Client: How does an antibody grip a site crowded with arginines, yet studded with acids and hydrophobic side chains?

Consultant: That is the problem posed by this bacterial excisionase family DNA binding protein. Arginine offers a charged tip, a greasy stem and a backbone, and each suits a different partner. Every structure and binding outcome here comes from prediction, and nothing is measured.

Client: The target is: MSDELEVEPPQPVVNETPYAFSIENAALYTGSSVWEIRDALRRGDLTPSYRGTKIRIKRSELEAWVDAMPNERL

The starting antibody Fv, numbered sequentially along each chain, is: VH: EVQLQQSGAELVRPGASVKLSCTASGFTFTSYNMHWVKQRPEQGLEWIGRIVPRKGIAEYDPSFQGKATITADTSSNTAYLELSSLTSEDTAVYYCTREGLKRGGDLDYWGQGTSVTVSS VL: DIQMTQSPASLSASVGETVTITCRASGNIDGYLAWYQQKQGKSPQLLVYNANNLADGVPSRFSGSGSGTQYSLKINSLQPEDFGSYYCQHDYDPPIITFGGGTKLEVK

Predicted structure:
């Protein structure tokens, strides 16, 4: 097999949408700021999961959190 | 006025368990999170964990996993800390404290503390 | 885990002096820092939240400052009631709370 550039073969993709997110990626996924994600974790509006010492947030938690946002402005 | 009234001092033997209580008044209990903090004699503050009373979900510092169990009873506005398999390292004052609604993880009201002494 | 190193561990000062206590985090905590005062035999009390905001009822002689990994609590013109222990705390990785080791402020 000949490579002109050191191009890696495509990695298998099991799921285009992650099952769980870092704080930074949770903010991107939900259209929120990092601060809003941290605030929700602190208040308990989002329940964290852990990979070792690293915080992960399950997709189902984030989607429920977004779905609970009010439909009206103050 | 906000008050956090903790249960009385405990003298217990090694290997036993103890359950401490913290009864809240002066605020809507289910609107705030409750934390537990340990302070050994002549030592600093150690965070044990917190409970979200409206969800019944608790989070712990990794060093207290298996040692501490935090619960809440929203009908009596009371948070509990249970400590299992007590050793001399568990001799300390235990504080309950309320997480405020401000940014930055503010623990704005503290109970008076409960002294636990583990002696053989 | 972002650890907090608080210094000095103890400090002697006289009434009227100005003192500064520092906390250094092992990584960026982006201003998610609070300060607590604990007088001898009493529960801790919140002094500063969000690095530089005074809690309600705290005298203006207290001030918090800092950013990134280094934070300070300054007490101008010490009063007799200011002696006791001081703790910093961060919650950059919520819901986890991490305290500094404390500073004991004693009368000289």
């Amino acid at each position: 097999m000949s490579d002109e550039l050191e191009v890696e073969p495509p990695q298998p993709v099991v799921n285009e949408t992650p099952y769980a997110f870092s704080i930074e990626n949770a903010a991107l996924y939900t259209g929120s700021s990092v601060w809003e994600i941290r605030d929700a974790l602190r208040r308990g509006d989002l329940t964290p999961s852990y990979r070792g010492t690293k915080i992960r947030i399950k997709r189902s938690e984030l989607e429920a959190w977004v779905d609970a946002m009010p439909n009206e402005r103050l | 006025e906000v008050q956090l009234q903790q249960s009385g001092a405990e003298l217990v033997r090694p290997g036993a368990s103890v359950k401490l209580s913290c009864t809240a008044s002066g605020f809507t209990f289910t609107s705030y999170n409750m934390h537990w903090v340990k302070q050994r004699p002549e030592q600093g503050l150690e965070w044990i964990g917190r409970i979200v009373p409206r969800k019944g979900i608790a989070e712990y510092d990794p060093s207290f996993q298996g040692k501490a169990t935090i619960t809440a009873d929203t009908s009596s506005n009371t948070a509990y800390l249970e400590l299992s398999s007590l050793t001399s390292e568990d001799t300390a004052v235990y504080y309950c404290t309320r997480e405020g609604l401000k940014r930055g993880g503010d623990l704005d009201y503290w109970g008076q503390g409960t002294s636990v002494t583990v002696s053989s | 885990d972002i650890q907090m190193t608080q210094s000095p561990a103890s400090l002697s000062a006289s009434v009227g002096e100005t003192v500064t206590i520092t906390c250094r985090a092992s990584g960026n905590i982006d201003g998610y820092l609070a300060w607590y005062q604990q007088k001898q035999g009493k529960s801790p009390q919140l002094l500063v939240y969000n690095a530089n905001n005074l809690a309600d009822g705290v005298p203006s002689r207290f001030s918090g400052s800092g950013s990134g990994t280094q934070y300070s609590l300054k007490i101008n013109s010490l009063q007799p009631e200011d002696f006791g222990s001081y703790y910093c705390q961060h919650d950059y990785d919520p819901p986890i709370i991490t305290f500094g080791g404390g500073t004991k402020l004693e009368v000289k």

How do they meet?

Consultant: A target helix presents W35, R38, L41, R42 and R43, followed by a loop carrying G44, D45 and P48. Heavy-chain E99 and D106 and light-chain D91 all form salt bridges with target R42. The light chain's third binding loop lies against target R38, L41 and P48. Each round is compared with the parent, the best design so far.

Client: What happens with heavy-chain G100E and K102Y, plus light-chain Y92F?

Consultant: The set is predicted to be tolerated, with no gain, so the parent stays. Light-chain F92 loses the tyrosine's side-chain contacts with target R38 but keeps the backbone hydrogen bond, which needs no hydroxyl. Heavy-chain E100 finds no steady partner, and position 102 gives up its backbone bond to target R42. A new salt bridge from heavy-chain K55 to target D45 may compensate.

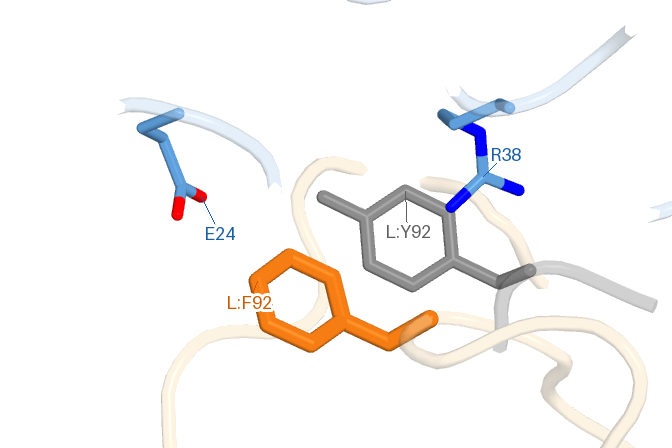
Light-chain Y92F near target E24 and R38, with the old side chain gray, the new one orange and target residues blue. In every panel, a dashed line is a polar contact in that particular model; the discussion ignores those that don't recur across predictions.

Client: And heavy-chain K55R, G100K and G105P?

Consultant: These are predicted to be neutral, leaving the parent unchanged. Heavy-chain R55 keeps the lysine's bonds to the backbone of target G44 and D45, and also reaches target T47 and E61. The other two positions contribute little contact before or after. Extra polar bonds need not pay, perhaps because water satisfies these groups equally well.

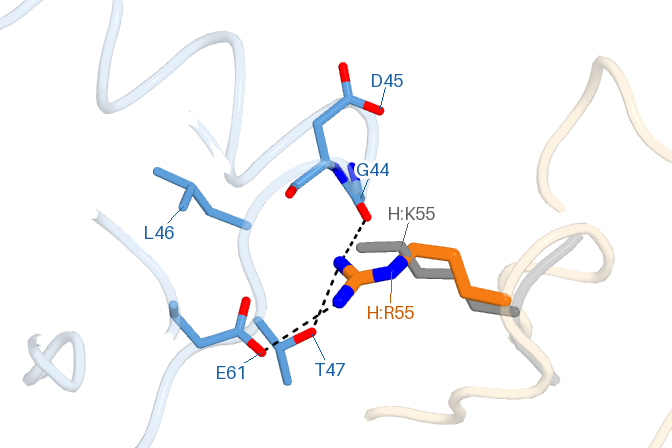
Heavy-chain K55R with target G44, D45, T47 and E61.

Client: What about heavy-chain L101N alone?

Consultant: It is predicted to be tolerated, but is not carried forward. The backbone bond to target R43 persists, and the asparagine adds another hydrogen bond to that residue without evident benefit.

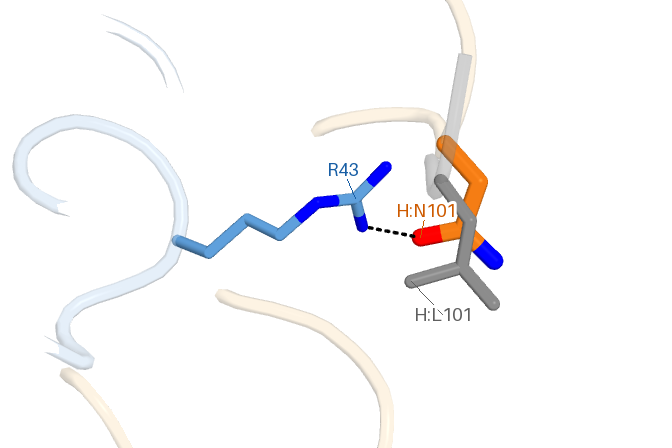
Heavy-chain L101N beside target R43.

Client: Suppose we combine heavy-chain R54K with light-chain P94F and P95G.

Consultant: That is predicted to be severely damaging, and no reliable binding arrangement emerges. In the parent, light-chain P94 rests against target R38, L41 and R42, and light-chain P95 against target P48. Replacing two rigid prolines with a bulky ring and a flexible glycine could disrupt that fit. Heavy-chain R54, paired with target D45, changes too, so the blame cannot be assigned.

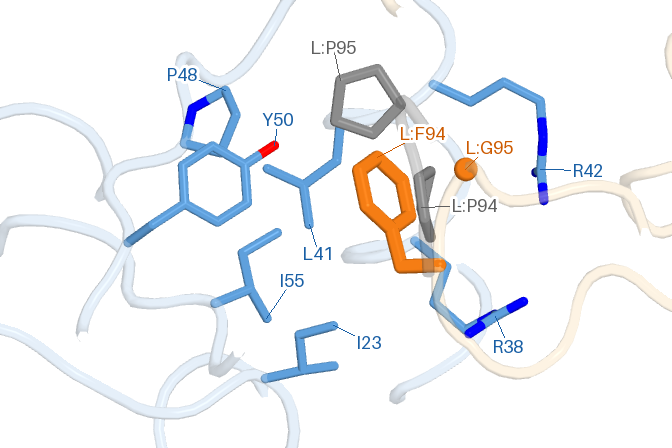
Light-chain P94F and P95G with target R38, L41, R42 and P48.

Client: How does heavy-chain R103G fare?

Consultant: The prediction is neutral, and the parent stands. The arginine lies against target W35, whereas the glycine only grazes target R42. That contact with the tryptophan appears dispensable.

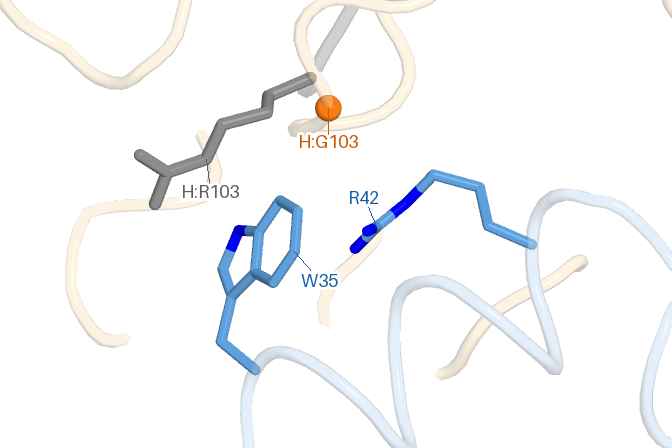
Heavy-chain R103G near target W35 and R42.

Client: Now take heavy-chain R54I and R103S with light-chain P95I.

Consultant: Together they are predicted to be advantageous, and this becomes the parent. Light-chain I95 covers target L41 as well as the P48 that proline touches, a sensible hydrophobic match. Heavy-chain I54 surrenders the salt bridge to target D45, and heavy-chain S103 only brushes target W35 and R42.

The antibody also shifts. Heavy-chain R50 lets go of the target backbone, heavy-chain S31 and V52 engage target R43, and heavy-chain K55 pairs with target D45. No single swap can claim the gain.

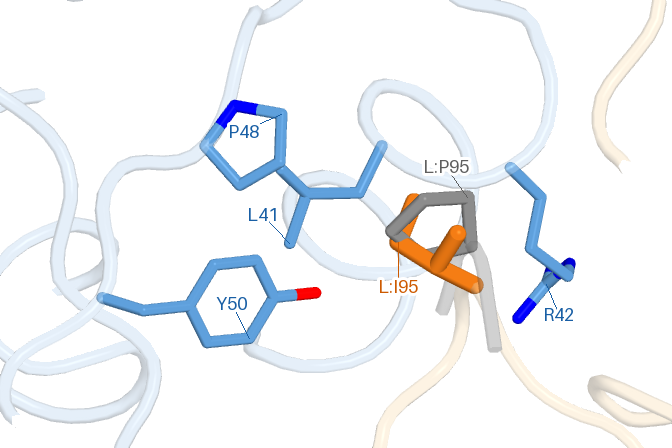
Light-chain P95I with target L41, R42, P48 and Y50.

Client: What of heavy-chain E59D and G104Y with light-chain I95P?

Consultant: The combination is predicted to be damaging and is dropped. Heavy-chain D59 gains a hydrogen bond to target Y50, and heavy-chain Y104 fits against target W35 and R42, which glycine only skims. However, light-chain P95 loses target L41, and the antibody shifts, undoing the recent heavy-chain S31, V52 and K55 contacts. This is consistent with the isoleucine mattering, though it is no isolated test.

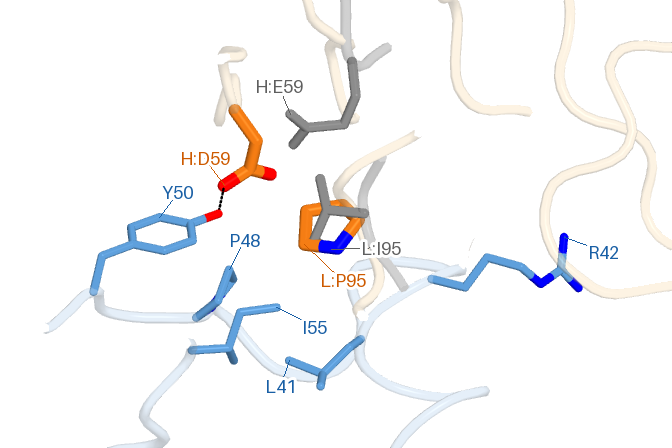
Light-chain I95P and heavy-chain E59D with target L41, P48 and Y50.

Client: And heavy-chain N33Y, E99Y and L101I?

Consultant: Severe damage is predicted, with no dependable model of the complex. In the parent, heavy-chain N33 bonds to the backbone of target R42 while heavy-chain E99 pairs with its charge. Tyrosines are larger and uncharged, so losing this double grip is a plausible cause. The leucine being replaced makes only slight contact.

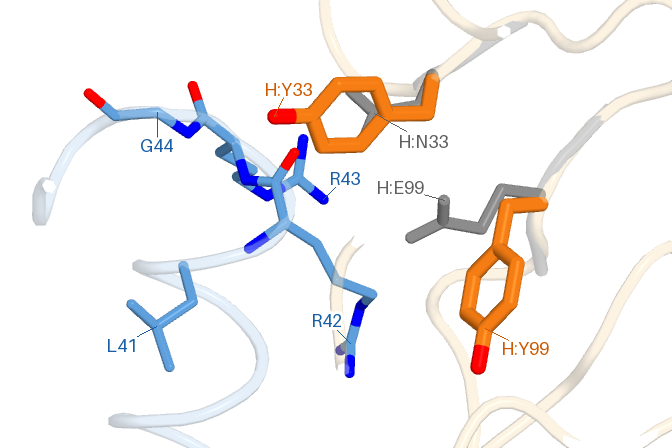
Heavy-chain N33Y and E99Y, laid onto the earlier design's pose, with target R42 and R43.

Client: How about heavy-chain L101D with light-chain Y32R and D91P?

Consultant: These are predicted to be damaging, so the parent stays. Light-chain Y32 lies against target R38, and light-chain D91 holds it through a salt bridge and a backbone bond. The replacements lose all of this, plausibly because they remove an acid and add positive charge near an arginine. Heavy-chain D101 gains a backbone bond to target R43, evidently not enough.

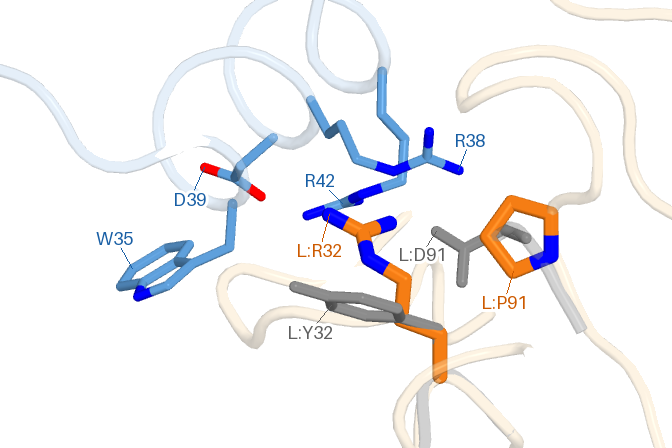
Light-chain Y32R and D91P near target W35, R38 and R42, with the old binder laid onto the new pose.

Client: What if we revert one position, with heavy-chain I54R?

Consultant: The reversion is predicted to be neutral, and I54 is kept. Arginine restores the salt bridge to target D45, where isoleucine has no steady contact. That bridge therefore seems optional, and the earlier gain more likely comes from heavy-chain R103S, light-chain P95I or both.

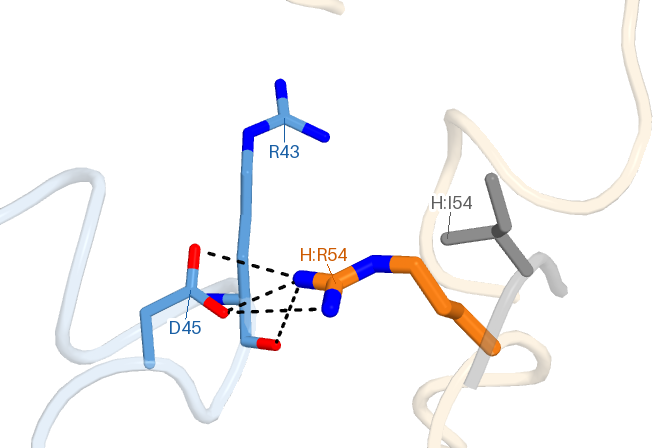
Heavy-chain I54R near target R43 and D45.

Client: Consider heavy-chain S103G and G104N with light-chain D93Y.

Consultant: They are predicted to be heavily damaging, and the complex cannot be modelled with confidence. The parent's light-chain D93 both touches and hydrogen-bonds to target Y50, a fit that a large ring may spoil. The heavy-chain positions only skim target W35 and R42, although replacing G104 could strain the loop. Glycine at 103 is tolerated in the starting design, making it a weaker suspect.

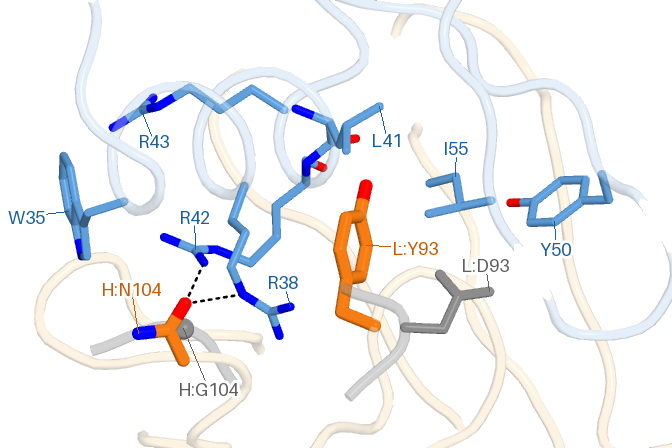
Light-chain D93Y and heavy-chain G104N with target W35, R42 and Y50.

Client: What does heavy-chain L101K do?

Consultant: This swap is predicted to be advantageous and joins the parent. Leucine only grazes target W35 and R43, while lysine lies against W35 and bonds to it through the backbone. Its long, flexible stem may suit the tryptophan's flat ring. Heavy-chain T30 and N33 also gain hydrogen bonds to target R43. The lysine's charge sits near that arginine, but the new contacts apparently outweigh the repulsion.

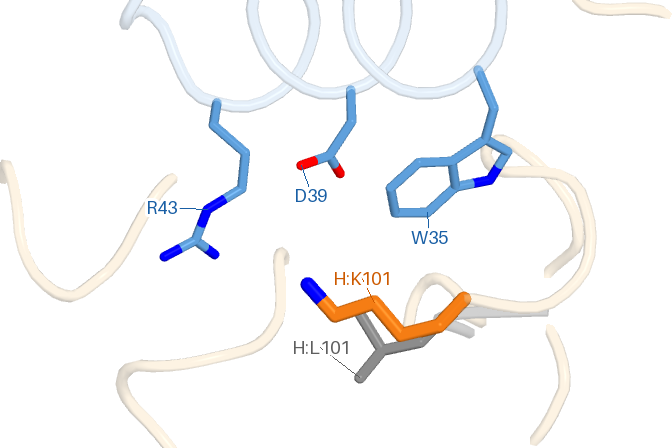
Heavy-chain L101K with target W35, D39 and R43.

Client: And heavy-chain G105Y?

Consultant: Alone, it is predicted to be severely damaging, and is discarded. Where glycine scarcely meets target R42, tyrosine presses against target W35, D39 and R42 and hydrogen-bonds to D39. Meanwhile, the heavy-chain T30 and N33 bonds to target R43 disappear. The contacts do not fully explain so large a loss. Proline is tolerated here in an earlier combination, so bulk is a likelier problem than the loss of glycine itself.

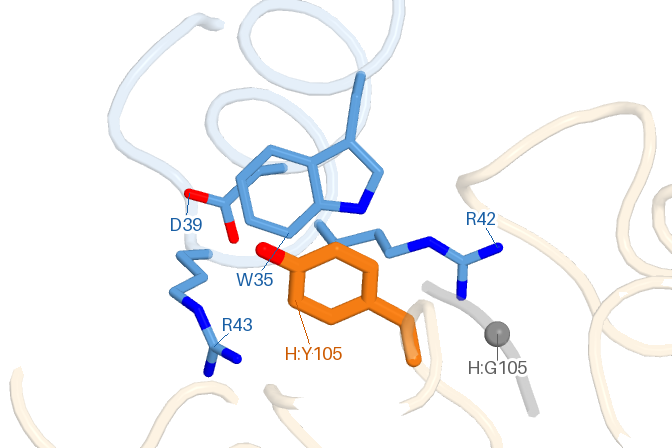
Heavy-chain G105Y with target W35, D39, R42 and R43.

Client: What comes of heavy-chain V52E and S103R with light-chain I95T?

Consultant: The predicted result is severely damaging, with no credible docking. The parent sets heavy-chain V52 against target R43, and light-chain I95 against target L41 and P48. Both become polar, which may weaken those nonpolar contacts even though glutamate complements arginine's charge. Heavy-chain R103 also returns bulk and charge to a lightly touching position, so the cause remains uncertain.

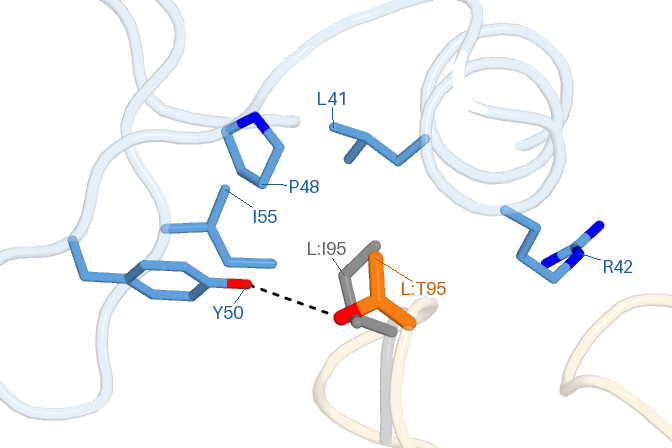
Light-chain I95T with target L41, P48 and Y50.

Client: How do heavy-chain Y32K and I54V fare with light-chain P94Y?

Consultant: They too are predicted to be severely damaging, leaving no trustworthy arrangement. Both heavy-chain residues only brush target R43 in the parent, whereas light-chain P94 nestles among target I23, R38, L41, R42 and I55. Both sets that put an aromatic ring there lose badly, suggesting limited room, though neither tests it alone.

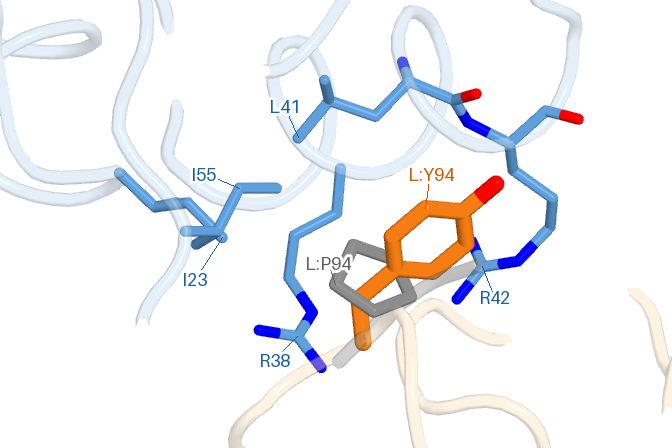
Light-chain P94Y among target I23, R38, L41, R42 and I55.

Client: And heavy-chain Y32F?

Consultant: It is predicted to be tolerated without improvement, so the parent stays. Either ring only grazes target R43, and the hydroxyl appears unimportant.

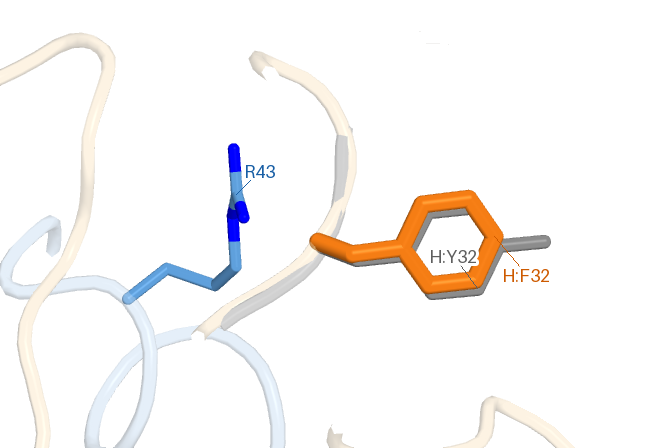
Heavy-chain Y32F beside target R43.

Client: Which design comes out best overall?

Consultant: The one carrying heavy-chain R54I, L101K and R103S with light-chain P95I. It is predicted to be far better than the start, with moderate confidence in its interface.

Its sequence is: VH: EVQLQQSGAELVRPGASVKLSCTASGFTFTSYNMHWVKQRPEQGLEWIGRIVPIKGIAEYDPSFQGKATITADTSSNTAYLELSSLTSEDTAVYYCTREGKKSGGDLDYWGQGTSVTVSS VL: DIQMTQSPASLSASVGETVTITCRASGNIDGYLAWYQQKQGKSPQLLVYNANNLADGVPSRFSGSGSGTQYSLKINSLQPEDFGSYYCQHDYDPIIITFGGGTKLEVK

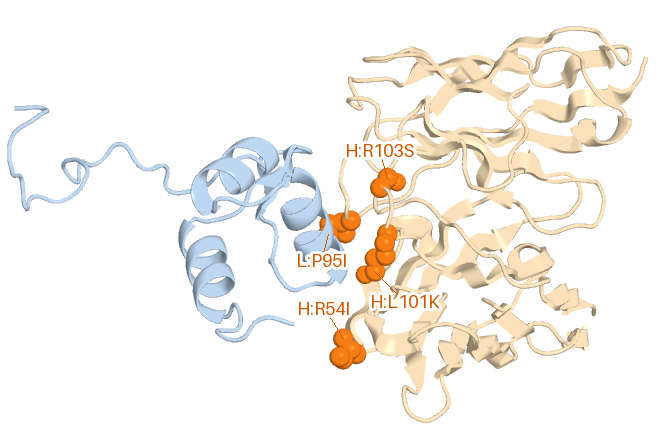
The whole final complex, with the target pale blue, the binder pale orange and side chains differing from the start as orange spheres.

Client: So what does this target want from a binder?

Consultant: The predictions favor acids facing two target arginines: heavy-chain E99 at R42, and light-chain D91 at R38, supported by the light-chain Y32 ring. Target R43 is held instead by backbone bonds from heavy-chain T30 and S31, the small polar heavy-chain N33 and the nonpolar heavy-chain V52.

They also favor compact light-chain P94 and hydrophobic I95 over the patch around target L41, with light-chain D93 at target Y50. On the heavy chain, long K101 suits target W35, and basic K55 meets target D45. Of all these, only K101 is supported by a single swap.

The models argue against bulk at heavy-chain 105 and, less directly, against aromatics at light-chain 94 or removing the acids that hold the arginines. Extra hydrogen bonds and salt bridges alone are no assurance of better predicted binding.